The target is a Streptococcus protein of the YhcH/YjgK/YiaL family.

Target sequence: MIYDRIDQALRYKGLDPNLDMALERLAEGGFDQLVAGRHDCQGDQVFFFLQDNQLALESSPIFEYHKRYADLHVILEGSEKISYSSEEALDPTFKEEGDIGFTVVEDRVDFILNGHHFLLCFPQELHQPNQFMGQGQEVKKLVFKILMK

Starting binder, a 77-residue minibinder: QKVIEIDLNGDVADPEPIPFIDAELILKLVKGMSDEDASVFLSNILRSYLFFRGEDVGPKRARAEVDLEKKRLRIYL

Co-folded model of the target and the binder:
Amino acid sequence: MIYDRIDQALRYKGLDPNLDMALERLAEGGFDQLVAGRHDCQGDQVFFFLQDNQLALESSPIFEYHKRYADLHVILEGSEKISYSSEEALDPTFKEEGDIGFTVVEDRVDFILNGHHFLLCFPQELHQPNQFMGQGQEVKKLVFKILMK
Amino acid sequence: QKVIEIDLNGDVADPEPIPFIDAELILKLVKGMSDEDASVFLSNILRSYLFFRGEDVGPKRARAEVDLEKKRLRIYL
Repeated sequence: MIYDRIDQALRYKGLDPNLDMALERLAEGGFDQLVAGRHDCQGDQVFFFLQDNQLALESSPIFEYHKRYADLHVILEGSEKISYSSEEALDPTFKEEGDIGFTVVEDRVDFILNGHHFLLCFPQELHQPNQFMGQGQEVKKLVFKILMK
Repeated sequence: QKVIEIDLNGDVADPEPIPFIDAELILKLVKGMSDEDASVFLSNILRSYLFFRGEDVGPKRARAEVDLEKKRLRIYL
């Protein structure tokens, strides 16, 4: 997991070629002119969602993880709480079609995203997005999907 | 706008467009949530799946609404 300022994003180049592509696209900007939906940087290897989301009022012990893709979360408008857990992903019901599994966790760290920071979750890393943090229940965000495995 | 009703009591009337939907799993994941928060949770999963598949649906087009007392799920596409 990496939590850092967006203006520092390019320091993380050199870890993975698909991550490099996502970081360069993020640094380029120009998201204000895009419509909601899926936007490809390189087919299914690197793409992002531009989304308008509702936030859940209550936190949950249910965390999600992915096996093939990393997630790069960036807030364009509003504020969102995203939780991370270093616990092990133990989901016997993992769904290959959606590249998604779920685990109940006890230990969590909360991050506030409000347009100055990004949160990068690698494959196998447990996270819970879309949480209310007291500043409105609506958010406009980017979620990059970055194929790593 | 399509509306798909799913009975979470064991029978799925129409399993598409979410082929990994399992009524038992859904009820386990949303246990203890309000209907509003469960609907937000399932809507996020639905939209992420549709975007992942390359289906371009906006937040206001694709959403899930759940009634936990009735164990009923509605999907709006």

The site spans target strands and loops, mixing aromatic residues (Phe47, Phe49, Tyr69, Phe102) with polar and charged ones. The binder meets it mainly through its second helix. All structures and changes in binding here are predicted, not measured. Each mutant alters the template, the best binder so far.

## Mutant 1: positions 36 and 52

Glutamate 36 changes to valine and phenylalanine 52 to leucine. Glu36 has no steady contact, while Phe52 lies against target Phe47, Tyr69, Gly98 and Asp99, its backbone hydrogen-bonding to Arg38. The predicted result is a large loss of binding. No reliable pose emerges. Losing the ring is a plausible cause, but neither change is isolated.

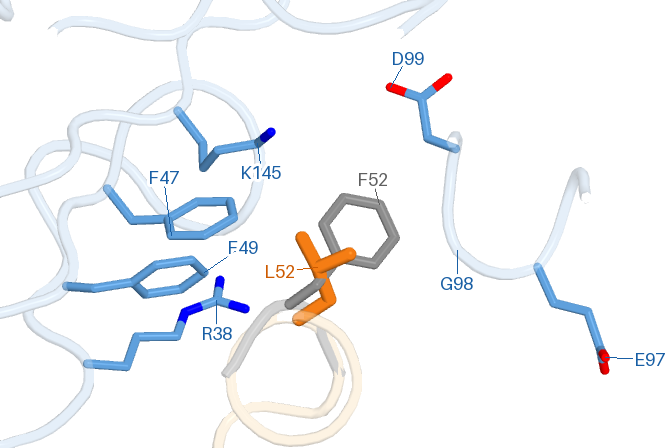
Phenylalanine 52 (old, gray) to leucine (new, orange), overlaid on the template's pose, with target residues including Arg38, Phe47 and Asp99 in blue. The close-ups each come from a single predicted structure, whose polar contacts are dashed; the description keeps to bonds found in a majority of the models.

## Mutant 2: position 51

Phenylalanine 51, which touches target Gly37, Phe49 and Gln51, changes to isoleucine. Modelled interaction with the target is strongly disfavoured. Ile51 reaches only Phe49, and binder Asp37 loses target Ala56. A side chain branching next to the backbone may fit this spot poorly.

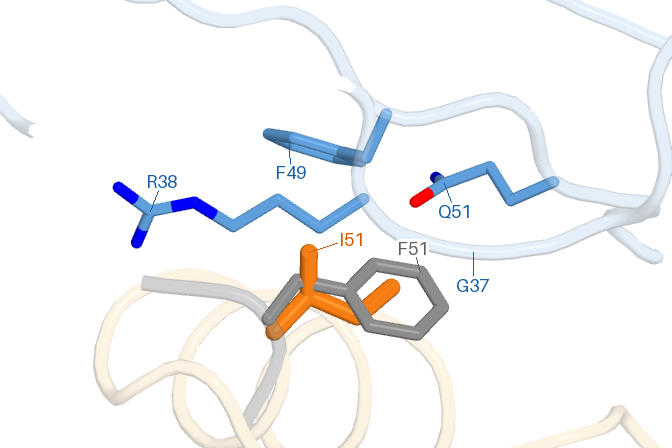
Phenylalanine 51 to isoleucine, with target Gly37, Arg38, Phe49 and Gln51.

## Mutant 3: positions 29 and 52

Leucine 29, resting on target Ile62 and Phe102, changes to tyrosine, and phenylalanine 52, beside Phe47 and Tyr69, to arginine. The pair is predicted to reduce affinity sharply. The binder's placement becomes uncertain. Added bulk at 29 or a charge in place of the ring at 52 could be responsible.

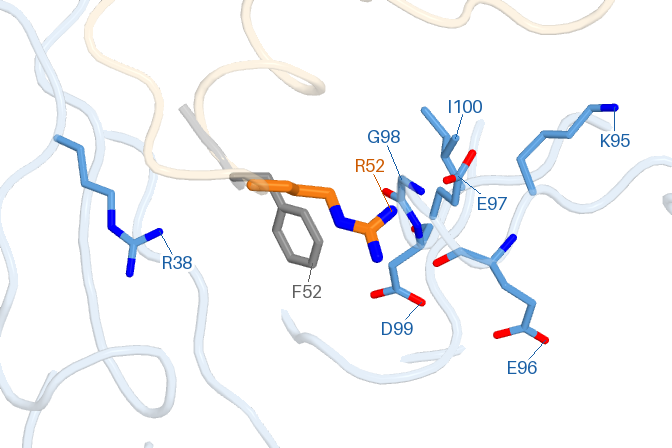
Phenylalanine 52 to arginine, overlaid on the template's pose, with target Arg38 and Lys95 through Ile100.

## Mutant 4: position 48

Serine 48, which only grazes target Phe49 and Gln51, changes to valine. Computed binding strength shrinks greatly. No dependable complex is found, suggesting that this position needs a small or polar side chain.

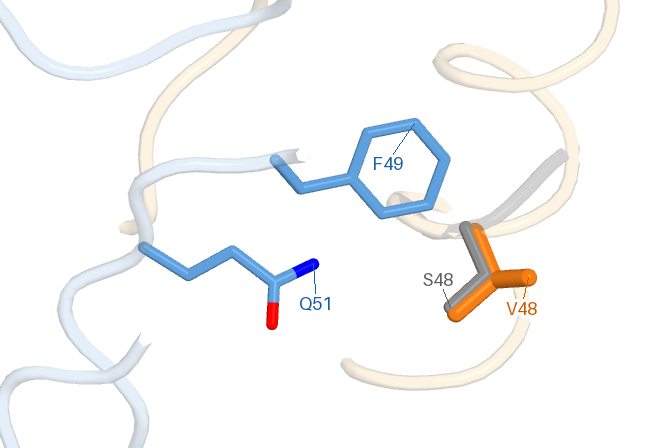
Serine 48 to valine, overlaid on the template's pose, with target Phe49 and Gln51.

## Mutant 5: position 51

Phenylalanine 51, against target Gly37, Phe49 and Gln51, changes to leucine. The prediction classes this as affinity-enhancing. Leu51 keeps all three contacts, so a ring is unnecessary. Branching one carbon further out than isoleucine, leucine may simply fit better. This mutant becomes the template.

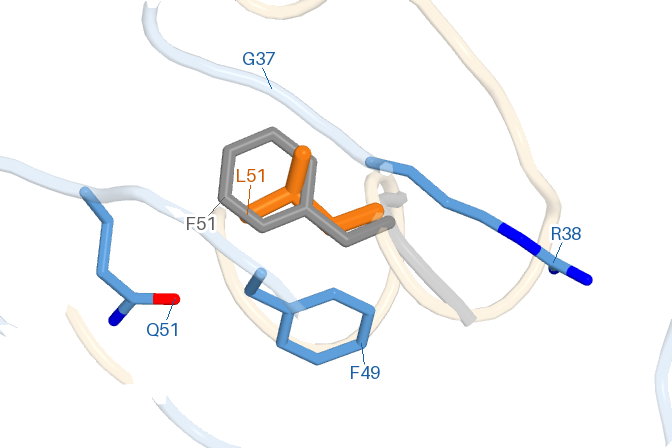
Phenylalanine 51 to leucine, with target Gly37, Arg38, Phe49 and Gln51.

## Mutant 6: position 54

Glycine 54, a loop residue just brushing target Arg38, changes to lysine. The expected result is an improvement in binding. Lys54 lies along Arg38 and forms a salt bridge with target Asp44, while binder Ser48 gains a hydrogen bond to target Gln51. These gains apparently outweigh the repulsion from Arg38. The change is kept.

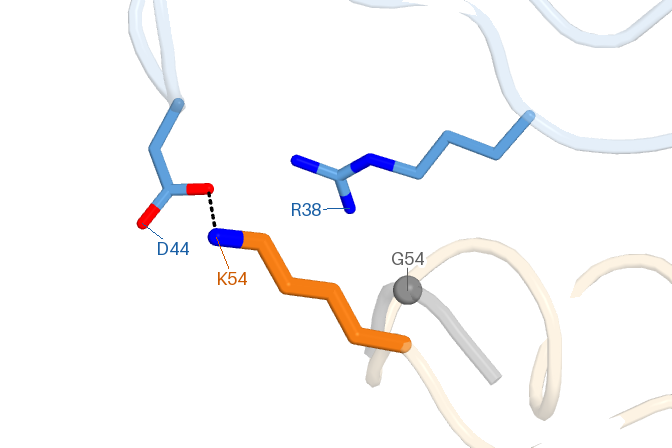
Glycine 54 to lysine, with target Arg38 and Asp44.

## Mutant 7: positions 25 and 52

Leucine 25 changes to phenylalanine and phenylalanine 52 to asparagine. In this template, Leu25 touches target Ile62 and Phe102, and Phe52 has added Lys145 to its partners. Predicted interaction is heavily disfavoured. No convincing pose remains. Every mutant so far lacking Phe52 behaves this way, which implicates the ring, though each carries a second change.

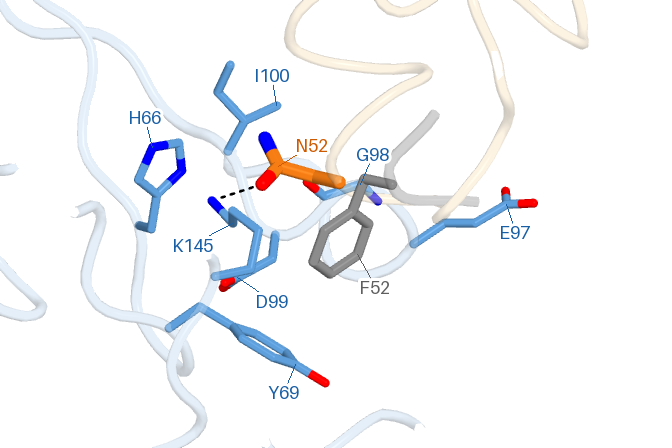
Phenylalanine 52 to asparagine, with target residues including Tyr69, Gly98, Asp99 and Lys145.

## Mutant 8: position 45

Isoleucine 45, which sits on target Phe102, changes to lysine. This is predicted to reduce affinity greatly. Lys45 still touches Phe102 and forms a salt bridge with target Glu64, but binder Met33 loses target Glu58, and binder Phe41 loses Ala56 and Ser60. The ion pair probably cannot repay the cost of bringing charge into a hydrophobic contact.

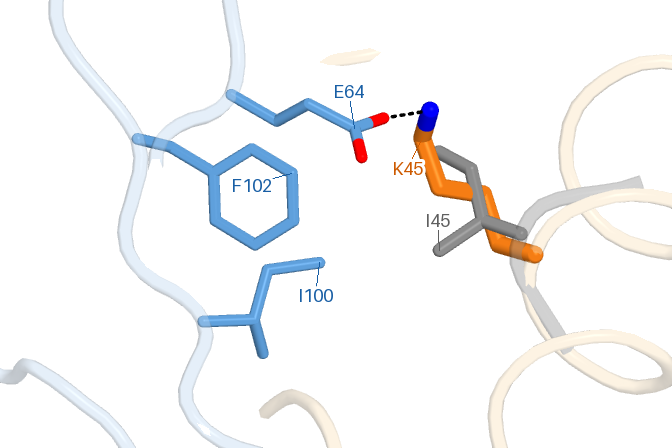
Isoleucine 45 to lysine, with target Glu64, Ile100 and Phe102.

## Mutant 9: positions 25 and 26

Leucine 25, on target Ile62 and Phe102, changes to isoleucine, and isoleucine 26, with no lasting contact, to valine. Modelled binding strength grows. Ile25 keeps both partners and Val26 has none. Binder Asp22 gains target Thr93, while binder Leu29 loses Phe102. The first helix may settle differently, but neither change can be credited alone. Both enter the template.

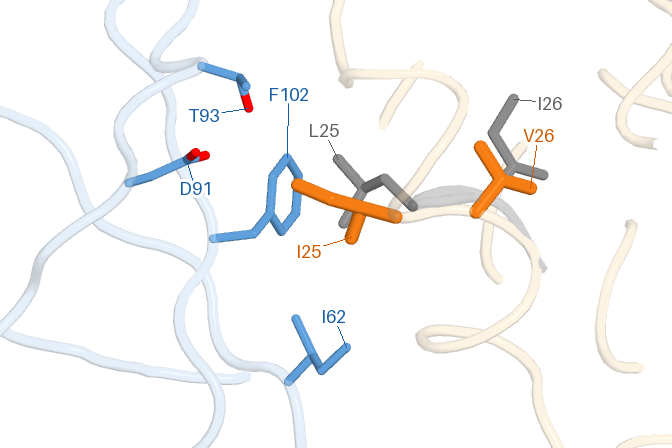
Leucine 25 to isoleucine and isoleucine 26 to valine, with target Ile62, Asp91, Thr93 and Phe102.

## Mutant 10: position 23

Alanine 23, which makes no steady target contact, changes to serine. The prediction marks this as strongly affinity-lowering. Ser23 also lacks partners, yet binder Ile21 loses target Phe102, Asp22 loses Thr93, and Leu51 loses its backbone hydrogen bond to Arg38. Binder Asn44 gains target Asn53. Serine favours helices less than alanine does, so it may unsettle the first helix.

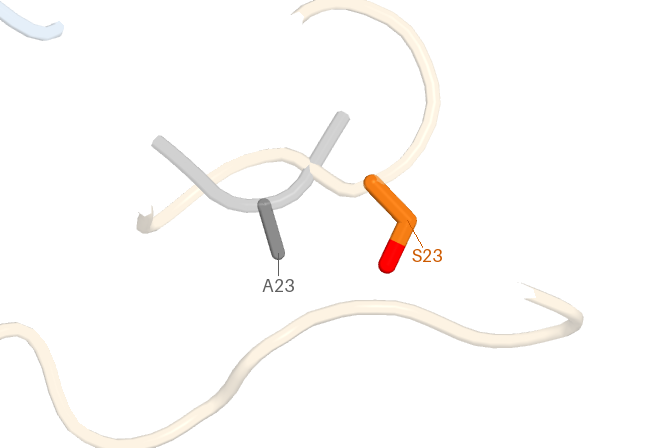
Alanine 23 to serine, with no target residue close enough to draw.

## Mutant 11: positions 10 and 49

Glycine 10, without steady contacts, changes to lysine, and tyrosine 49, lying on target Gly98, to glutamine. The computed result is a loss of binding. Lys10 finds no partner, while Gln49 touches Gly98 and Ile100 and hydrogen-bonds to the Gly98 backbone. Among other shifts, binder Asp22 trades target Thr93 for a salt bridge with Lys95, and binder Ile25 loses Ile62. This mutant alone cannot separate the two changes.

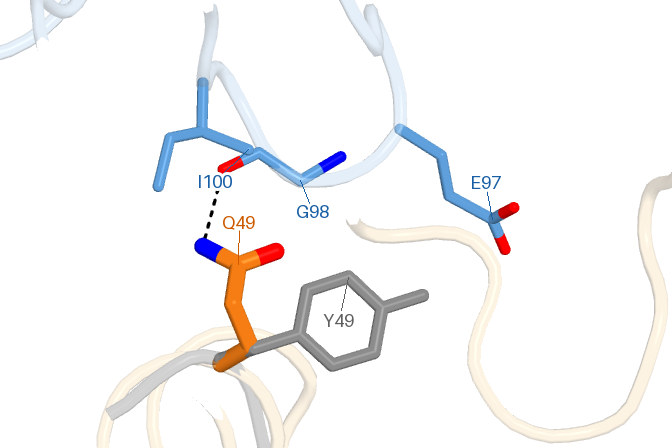
Tyrosine 49 to glutamine, with target Glu97, Gly98 and Ile100.

## Mutant 12: position 45

Isoleucine 45, still on target Phe102, changes to lysine in the current template. Modelled interaction is disfavoured, though less severely than before. Lys45 again touches Phe102 and pairs with Glu64, now with no losses elsewhere. That points to lysine itself suiting this surface less well than isoleucine.

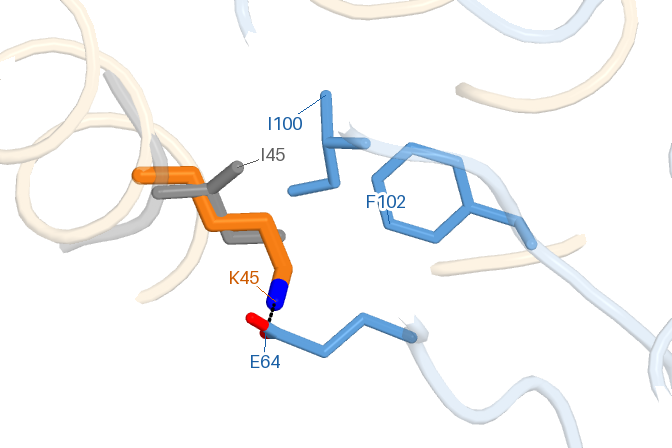
Isoleucine 45 to lysine, with target Glu64, Ile100 and Phe102.

## Mutant 13: positions 20 and 29

Phenylalanine 20, lightly touching target Lys95, Ile100 and Phe102, changes to valine. Leucine 29, which contacts Ile62 and hydrogen-bonds through its backbone to Ser60, changes to methionine. Together they are predicted to reduce affinity. Val20 grazes only Lys95, while Met29 keeps both contacts and adds Phe102. Lost bulk at 20 or methionine's flexibility could each contribute.

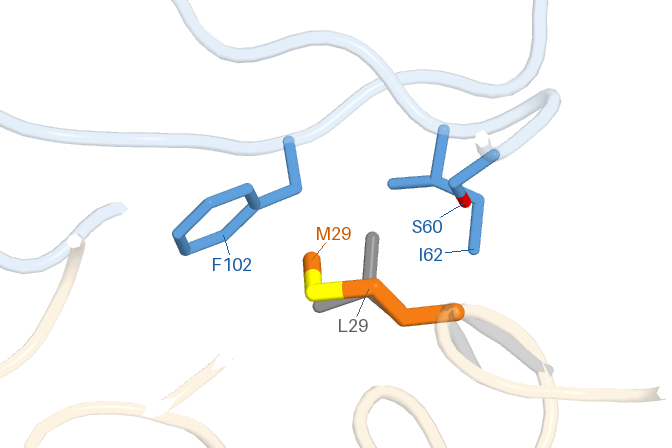
Leucine 29 to methionine, with target Ser60, Ile62 and Phe102.

## Mutant 14: position 70

Lysine 70, a loop residue with no steady contact, changes to threonine. Predicted binding strength persists at about the same level. Thr70 likewise has no partner, which probably explains the tolerance. The template keeps lysine.

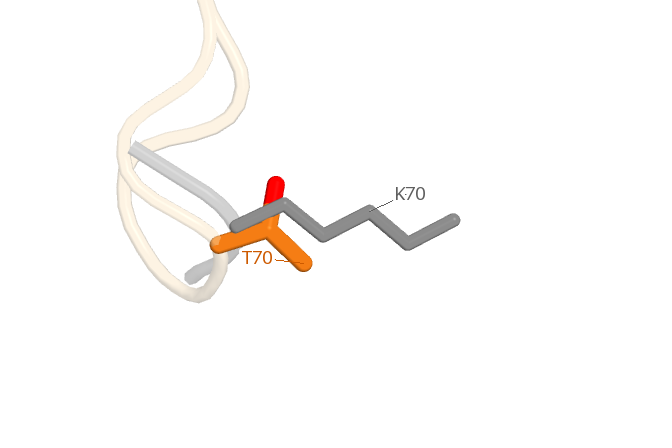
Lysine 70 to threonine, with no target residue close enough to draw.

## Mutant 15: position 21

Isoleucine 21, against target Phe102, changes to leucine. The prediction rates this affinity-lowering. Leu21 retains Phe102, binder Leu29 regains it, and binder Asp22 pairs with target Lys95, but binder Ile25 loses Ile62. The altered shape may nudge the first helix out of position.

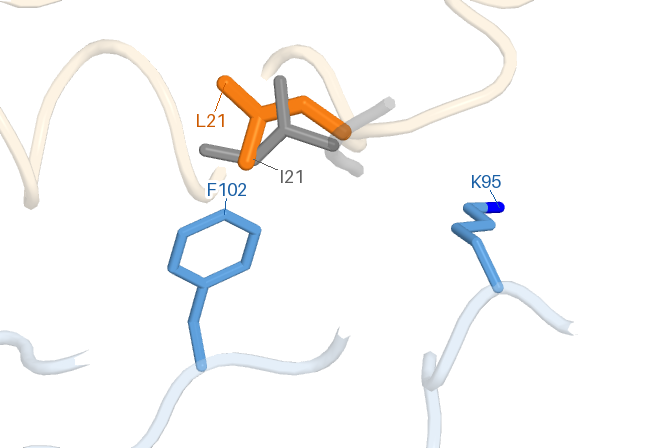
Isoleucine 21 to leucine, with target Lys95 and Phe102.

## Mutant 16: position 49

Tyrosine 49, on target Gly98, changes to glutamine on its own. The expected result is weaker binding, so this change suffices for a loss without Lys10. Gln49 again hydrogen-bonds to Gly98 and touches Ile100, binder Asp22 pairs with target Lys95, and binder Ile25 loses Ile62. A flat ring probably covers the glycine better than an amide does.

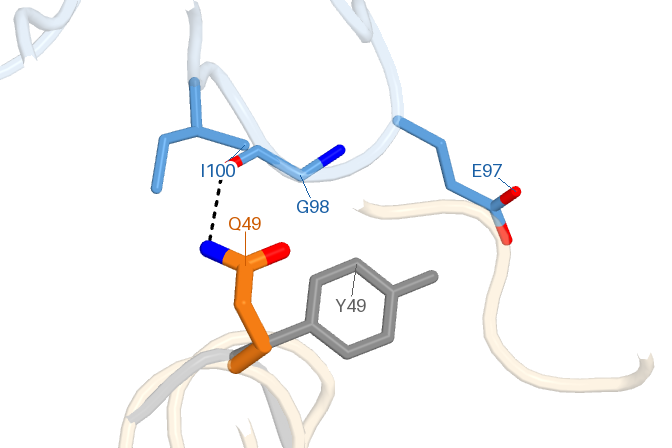
Tyrosine 49 to glutamine, with target Glu97, Gly98 and Ile100.

## What the target wants

The best design is mutant 9, carrying Ile25, Val26, Leu51 and Lys54. Its interface is confidently modelled, and it is predicted to bind far better than the start.

Final sequence: QKVIEIDLNGDVADPEPIPFIDAEIVLKLVKGMSDEDASVFLSNILRSYLLFRKEDVGPKRARAEVDLEKKRLRIYL

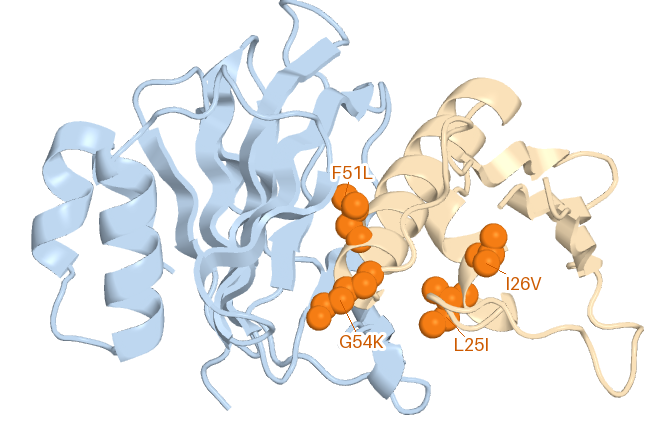
The final complex, with the target pale blue, the binder pale orange and the changed side chains as orange spheres.

The predictions favour hydrophobic binder residues on two patches. Around target Phe102 and Ile62, these are isoleucines at 21, 25 and 45, with leucine at 29. Around target Phe47, Phe49 and Tyr69, they are leucine at 51 and probably phenylalanine at 52. Small, polar Ser48 suits target Gln51, aromatic Tyr49 suits Gly98, and positively charged Lys54 reaches Asp44. Binder Asp37, Phe41 and Asn44 also contact the target but are untested.

The predictions argue against valine at 48, isoleucine at 51, serine at 23 and leucine at 21. They also disfavour lysine at 45 and glutamine at 49, where a new salt bridge or hydrogen bond does not appear to make up for the side chain it replaces.